# Side-chain substitutions in a nanobody directed at a *Pseudomonas* DUF4242 protein

A loop phenylalanine, set between a glycine and a proline, was the most distinctive residue of the site on the target, a DUF4242 domain-containing protein from *Pseudomonas*. The binder was a nanobody of 117 residues, numbered here sequentially rather than by an antibody scheme. All structures and binding effects described were inferred by computation, not observed.

Target sequence: MKRYVIERHIPRAGQMNQAELAVAARHSHQVLKGLGGDIQWLHSYVTDDKLFCIYLAESPELIRRHAQISGFPADRITEVCNVLDAGHAAC

Starting nanobody: QVQLQESGGGLVEAGGSLRLSCLGSGLTSDIKVMGWFRQAPGKEREFVASILEILSITNYADSVKGRFTISRDNAKNTVYLQMSSLKPEDTAVYYCAGIRLNGEYVWGQGTQVTVSS

Predicted starting complex, target first:
């Protein structure tokens, strides 16, 4: 599987409380159960009006299908080539 | 049995406004997303807008962002599409849809929208 960043424009997303976030997460999980093992949600970063969702998937088409069924927007899907972190500076 | 009934289509001049309605009956709890699609003559059916029941999260096709607004009234089991700044290229049959958690679509019969220049 490849890693992807999905950008989702969701107005006022940063104002969601923990219960609202849990509702959104459970809904996404139910849709993912129907799509099978070729797509996996890792985590999401929630900002003021945009989510950055991190997925593993066999193809971006599966990510678009998840968005279509779940009703979450998928405004941009970008394949991750590498993850750069502070540990790389120690090399 | 889930049934979707569109209304509000018609003929409108460019720059005008129109509001479509979709009345749902027999809706089941596995239908969490309601939306609008459209099909122009000789073209494939395309996504227009959707609304997720939970948290009222909306999604729009790029071609309609800022001009169309989807909303719902849960007490009336009705989903609306407010269309403004209409263009001739918005001319199509507009279909209401419900999207089940398993990816199955439930379709209405369609309502014609014609935008004249």
């Amino acid at each position: 599987m490849k890693r992807y960043v999905i950008e989702r424009h969701i107005p006022r997303a940063g104002q969601m409380n923990q219960a609202e976030l849990a509702v959104a997460a459970r809904h996404s999980h139910q849709v993912l159960k129907g799509l099978g093992g070729d797509i996996q949600w890792l985590h999401s970063y929630v900002t003021d009006d945009k989510l950055f969702c991190i997925y593993l998937a066999e193809s971006p088409e599966l990510i678009r299908r998840h968005a279509q069924i779940s009703g979450f927007p998928a405004d941009r899907i970008t394949e991750v080539c590498n993850v750069l972190d502070a540990g790389h500076a120690a090399c | 049995q889930v049934q979707l009934q569109e209304s509000g289509g018609g003929l409108v001049e460019a720059g005008g406004s129109l509001r479509l309605s979709c009345l749902g009956s027999g809706l089941t709890s596995d239908i969490k997303v309601m939306g609008w699609f459209r099909q122009a003559p000789g073209k494939e059916r395309e996504f227009v807008a959707s609304i997720l029941e939970i948290l009222s999260i909306t999604n729009y096709a790029d071609s309609v962002k800022g001009r169309f607004t989807i909303s719902r009234d849960n007490a009336k089991n009705t989903v609306y599409l407010q269309m403004s700044s209409l263009k001739p290229e918005d001319t199509a049959v507009y279909y209401c849809a419900g999207i089940r958690l398993n990816g199955e679509y439930v379709w209405g019969q369609g309502t014609q929208v014609t935008v004249s220049s």

In the starting model, the nanobody's second binding loop, CDR2, placed L52 against target H27 and F72, I54 against V23 and H27, L55 against E20, I57 against I10 and F72, and N59 against P73. In CDR1, K32 lay on target H27, and V33 on S70 and G71. Framework K65 formed a salt bridge with target D75. Every substitution was made in the best nanobody so far, called the parent.

## 1. I99N

I99N reduced predicted target engagement relative to the parent. The CDR3 isoleucine had grazed target Q68 and I69, whereas asparagine hydrogen-bonded to the Q68 backbone. That bond may not have repaid the cost of withdrawing an amide from water.

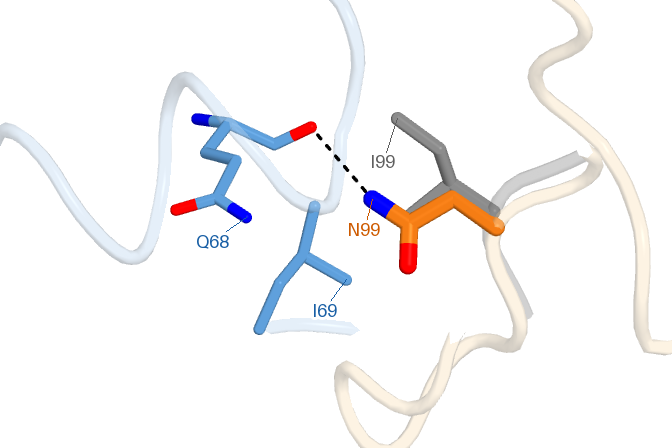
I99N beside target Q68 and I69, with the old side chain gray, the new one orange and target residues blue. Here and below, any dashes link polar atoms that lie close in one sampled model; only those that persist from model to model count as bonds in the text.

## 2. L101G and Y105E

With L101G and Y105E in CDR3, predicted affinity was greatly diminished. L101 had brushed target H27, Q30, V31 and I69, and Y105 had brushed Q68, but the variant could not be placed reliably. Added flexibility, added charge or both may have unsettled the loop.

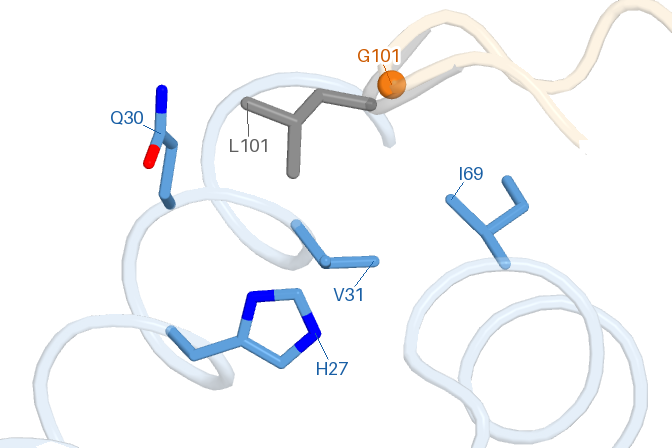
L101G near target H27, Q30, V31 and I69.

## 3. L52I and I99L

The L52I and I99L pair was predicted to be strongly detrimental. No dependable complex emerged to compare with the parent, where L52 lay against target H27 and F72 and I99 skimmed Q68 and I69. Both substitutions merely moved a branch point, suggesting that shape mattered beyond hydrophobicity.

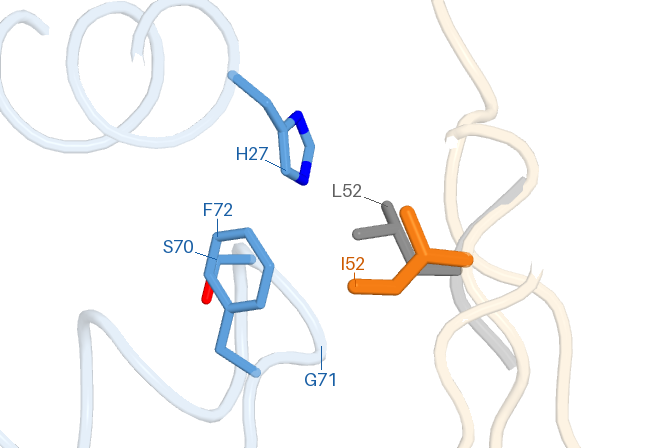
L52I near target H27, S70, G71 and F72.

## 4. Y105S

The effect of Y105S was to lower modelled engagement. Tyrosine had only just reached target Q68, and the much shorter serine kept no stable contact. Even this marginal tyrosine apparently contributed, either directly or by supporting CDR3.

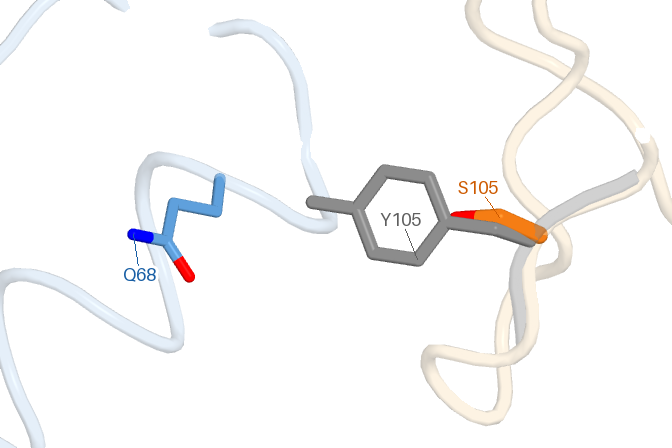
Y105S beside target Q68.

## 5. L55G and N59G

L55G and N59G left expected affinity far below the parent's. These CDR2 side chains had rested on target E20 and P73, respectively, and without them the binding arrangement was uncertain. Two glycines probably both removed contact surface and loosened the backbone.

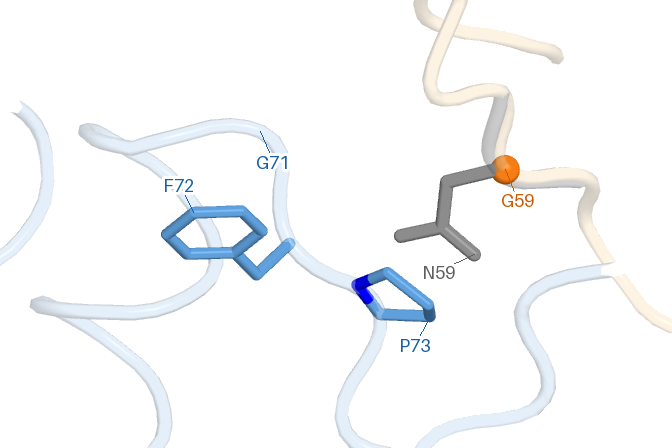
N59G, superimposed on the parent's pose, with target G71, F72 and P73.

## 6. I54V and I57L

The computed verdict on I54V with I57L was unfavorable. V54, one carbon smaller, kept target V23 but lost H27, while L57 met I10 and F72 as isoleucine had. Either the shorter reach or the altered branching could have been responsible.

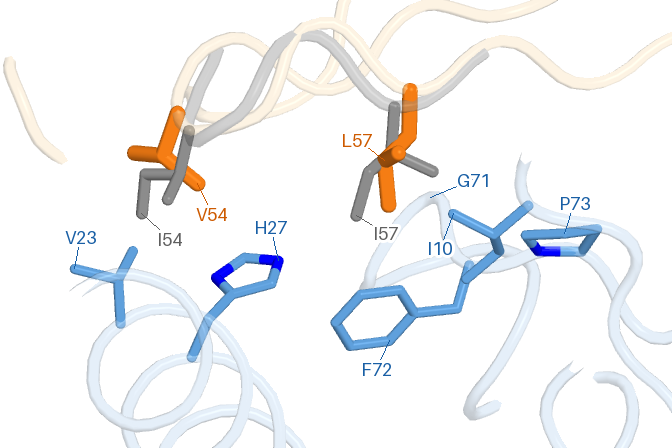
I54V and I57L with target I10, V23, H27 and F72.

## 7. K32L and V33T

Predicted affinity fell with K32L and V33T in CDR1. L32 still lay on target H27, while T33 kept G71 and hydrogen-bonded to the backbone of I69 and S70. Binder L55 also gained target V23. These contacts did not explain the decline.

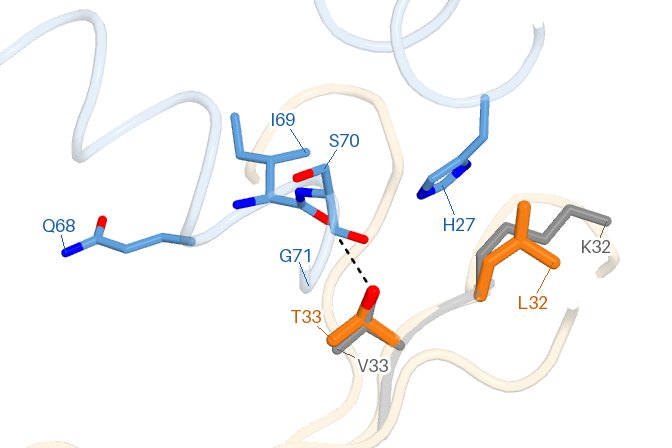
K32L and V33T with target H27, I69, S70 and G71.

## 8. L55V and I57L

Together, L55V and I57L sharply reduced modelled engagement. V55 lost target E20 and found no lasting replacement, although L57 added P73 to I10 and F72. Valine was perhaps too short to reach the target helix, but I57L, present also in trial 6, may have shared the blame.

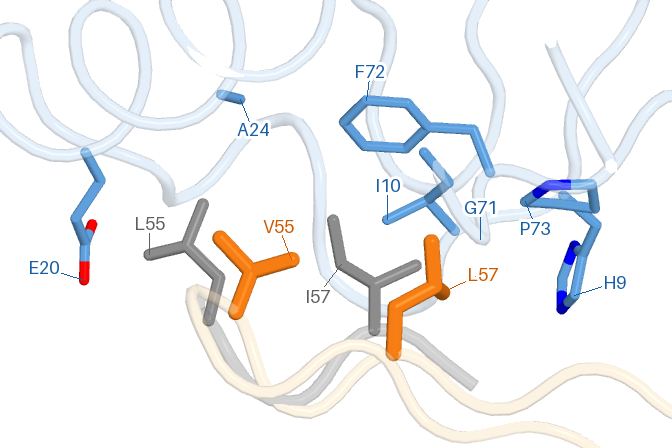
L55V and I57L with target I10, E20, F72 and P73.

## 9. Y105F

Y105F was judged detrimental to predicted binding. Phenylalanine sat more fully against target Q68 than tyrosine had, so closer packing was not enough. Because the two differ only by a hydroxyl, the result suggested a role for that polar group.

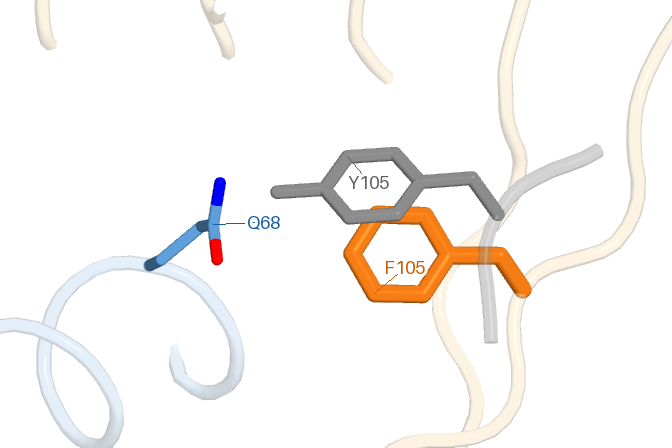
Y105F beside target Q68.

## 10. T58L

T58L improved predicted affinity over the parent and was carried forward. Like threonine, leucine at this CDR2 position only grazed target P73. Elsewhere, however, binder framework F37 gained target Q68, and binder L55 gained V23. The benefit therefore seemed indirect, perhaps arising from a change in how the nanobody was seated.

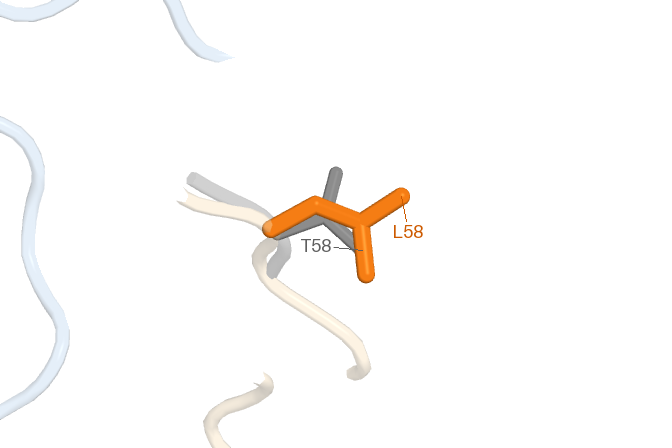
T58L, with no target residue near enough to be drawn.

## 11. I57S and N59V

I57S with N59V greatly weakened computed engagement, and no trustworthy placement was found. In the parent, I57 covered target I10 and F72, and N59 met P73. A small polar serine would be expected to cover that nonpolar patch poorly, though valine's effect could not be separated.

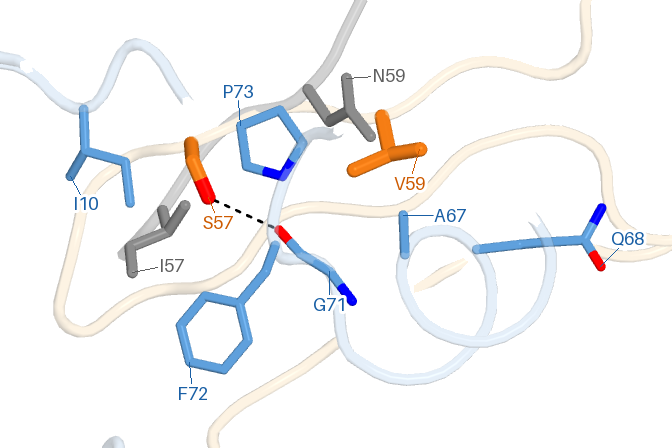
I57S and N59V with target I10, F72 and P73.

## 12. K32N and I57T

Combining K32N and I57T was predicted to be very harmful. N32 stayed against target H27, but T57 lost F72 and only skimmed I10, G71 and P73. Binder L55 picked up F72, while target Q68 lost both its packing with F37 and a hydrogen bond that Y105 made in the parent. As in trial 11, a smaller, polar residue at position 57 was a plausible cause.

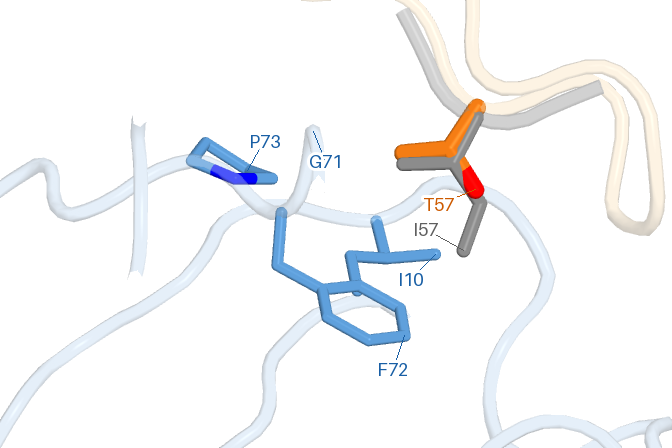
I57T with target I10, G71, F72 and P73.

## 13. I99L and L101M

Expected affinity dropped steeply with I99L and L101M. In this parent, I99 rested on target I69 and L101 on Q30. The replacements kept these partners and added Q68 and H27, respectively, but binder F37 lost Q68. The extra CDR3 contacts may have come at the expense of the wider fit.

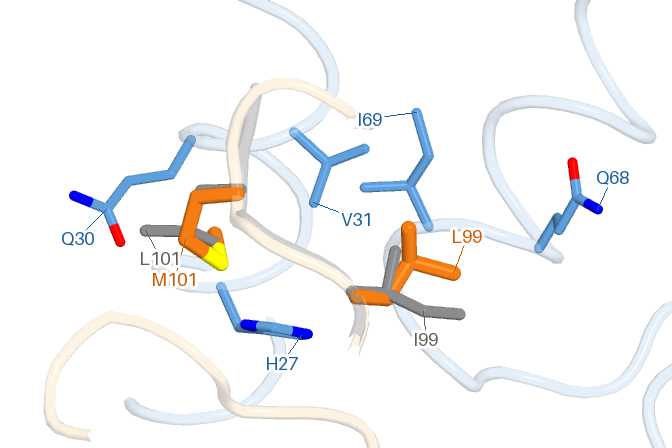
I99L and L101M with target H27, Q30, Q68 and I69.

## 14. I54V and L101T

I54V and L101T increased modelled engagement, and both passed into the parent. V54 again held target V23 and gave up H27. T101 exchanged leucine's packing against Q30 for glancing contacts with H27, Q30, V31 and I69. A small polar residue may have suited this partly polar surface, but neither substitution was tested alone.

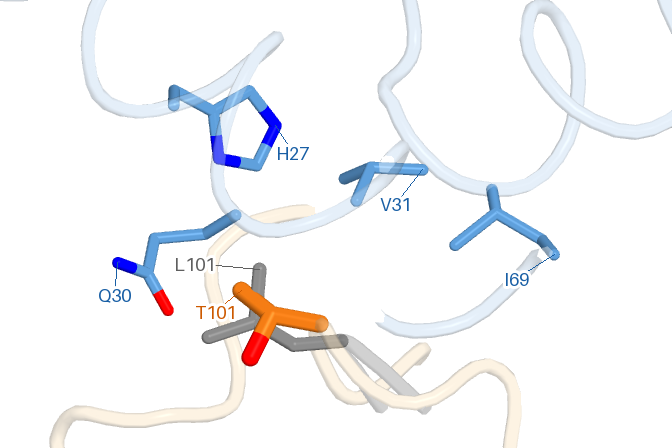
L101T with target H27, Q30, V31 and I69.

## 15. V33G and N59I

The computed verdict on V33G with N59I was severely negative, and the variant's position on the target was unresolved. Glycine removed the side chain that had covered target S70 and G71, while isoleucine replaced the amide beside P73 with a branched hydrocarbon. Either could have spoiled the fit along this stretch.

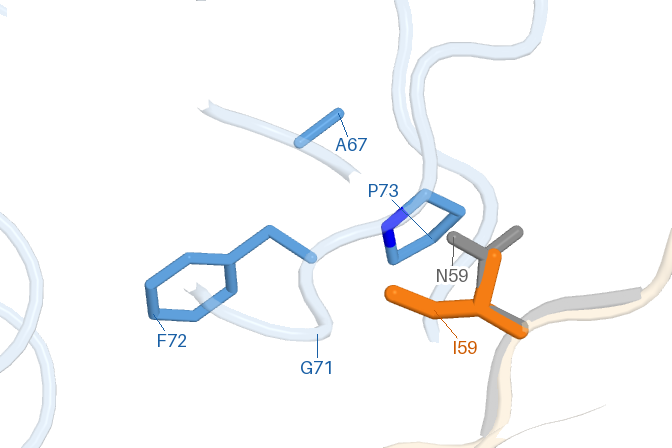
N59I, superimposed on the parent's pose, with target A67, G71, F72 and P73.

## 16. L52F and V54I

With L52F and the reversion V54I, predicted affinity was much diminished. F52 retained target H27 and F72, and I54 met V23 without recovering H27, while binder L55 lost V23. The added bulk may have displaced L55.

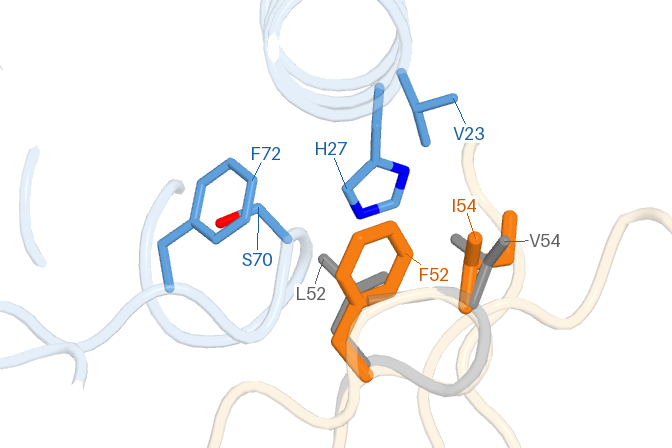
L52F and V54I with target V23, H27, S70 and F72.

## 17. L52F

L52F alone markedly reduced computed engagement. Phenylalanine kept target F72 but lost H27, and the nanobody shifted on the target. The substitution was thus sufficient for a large loss, possibly because this ring fitted poorly where leucine had bridged the two residues.

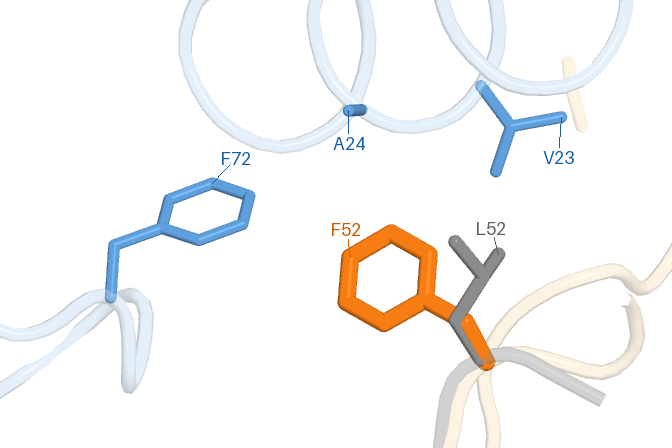
L52F, with the parent superimposed on the new pose, near target V23, A24 and F72.

## 18. K32N and L52Y

K32N with L52Y was predicted to be beneficial, and both were kept. Y52 lay against target H27 and F72, while N32 touched H27 more lightly than lysine had. Given the result with phenylalanine, aromaticity alone was an unlikely explanation. The hydroxyl may have suited the histidine's polar surroundings, or the shorter N32 may have made room for the ring.

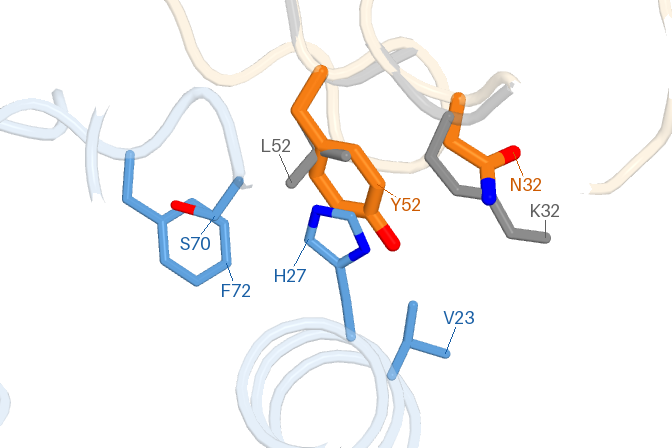
K32N and L52Y with target V23, H27, S70 and F72.

## The resulting design and the target's preferences

The design from trial 18 was the best overall, with predicted binding far better than at the start. It carried K32N, L52Y, I54V, T58L and L101T, and its interface was modelled with confidence.

Final nanobody: QVQLQESGGGLVEAGGSLRLSCLGSGLTSDINVMGWFRQAPGKEREFVASIYEVLSILNYADSVKGRFTISRDNAKNTVYLQMSSLKPEDTAVYYCAGIRTNGEYVWGQGTQVTVSS

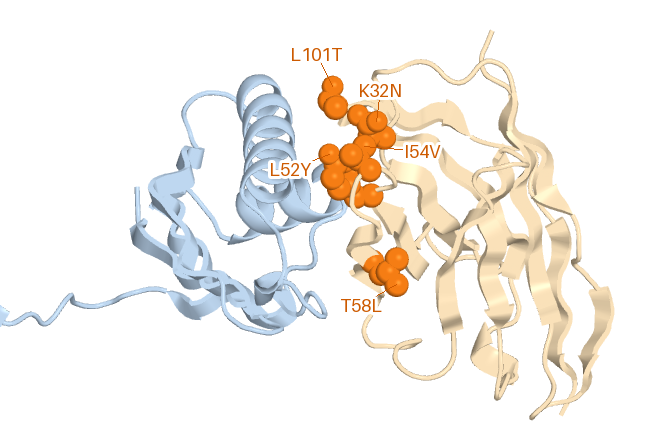
The whole final complex, with the target pale blue, the binder pale orange and side chains that differ from the start as orange spheres.

The predictions favored a largely hydrophobic CDR2 spanning the target's helix and loop. Binder Y52, accompanied by N32, bridged target H27 and F72, and I57 covered I10 and F72. Compact V54 met target V23, the longer L55 reached E20, V23 and A24, and N59 rested on P73. Leucine was preferred to threonine at binder position 58, despite little direct contact.

Around this core, the favored design kept small, nonpolar V33 on target S70 and G71, I99 on target I69, and positively charged K65 opposite target D75. Target Q68 received both packing from binder F37 and a hydrogen bond from Y105.

The predictions disfavored phenylalanine at binder position 52 (tested only with K32), asparagine at 99, and serine or phenylalanine at 105. On the evidence of paired substitutions only, they also argued against placing glycine at contact positions, shortening L55, and replacing I57 or N59. Additional contacts alone did not reliably improve predicted binding.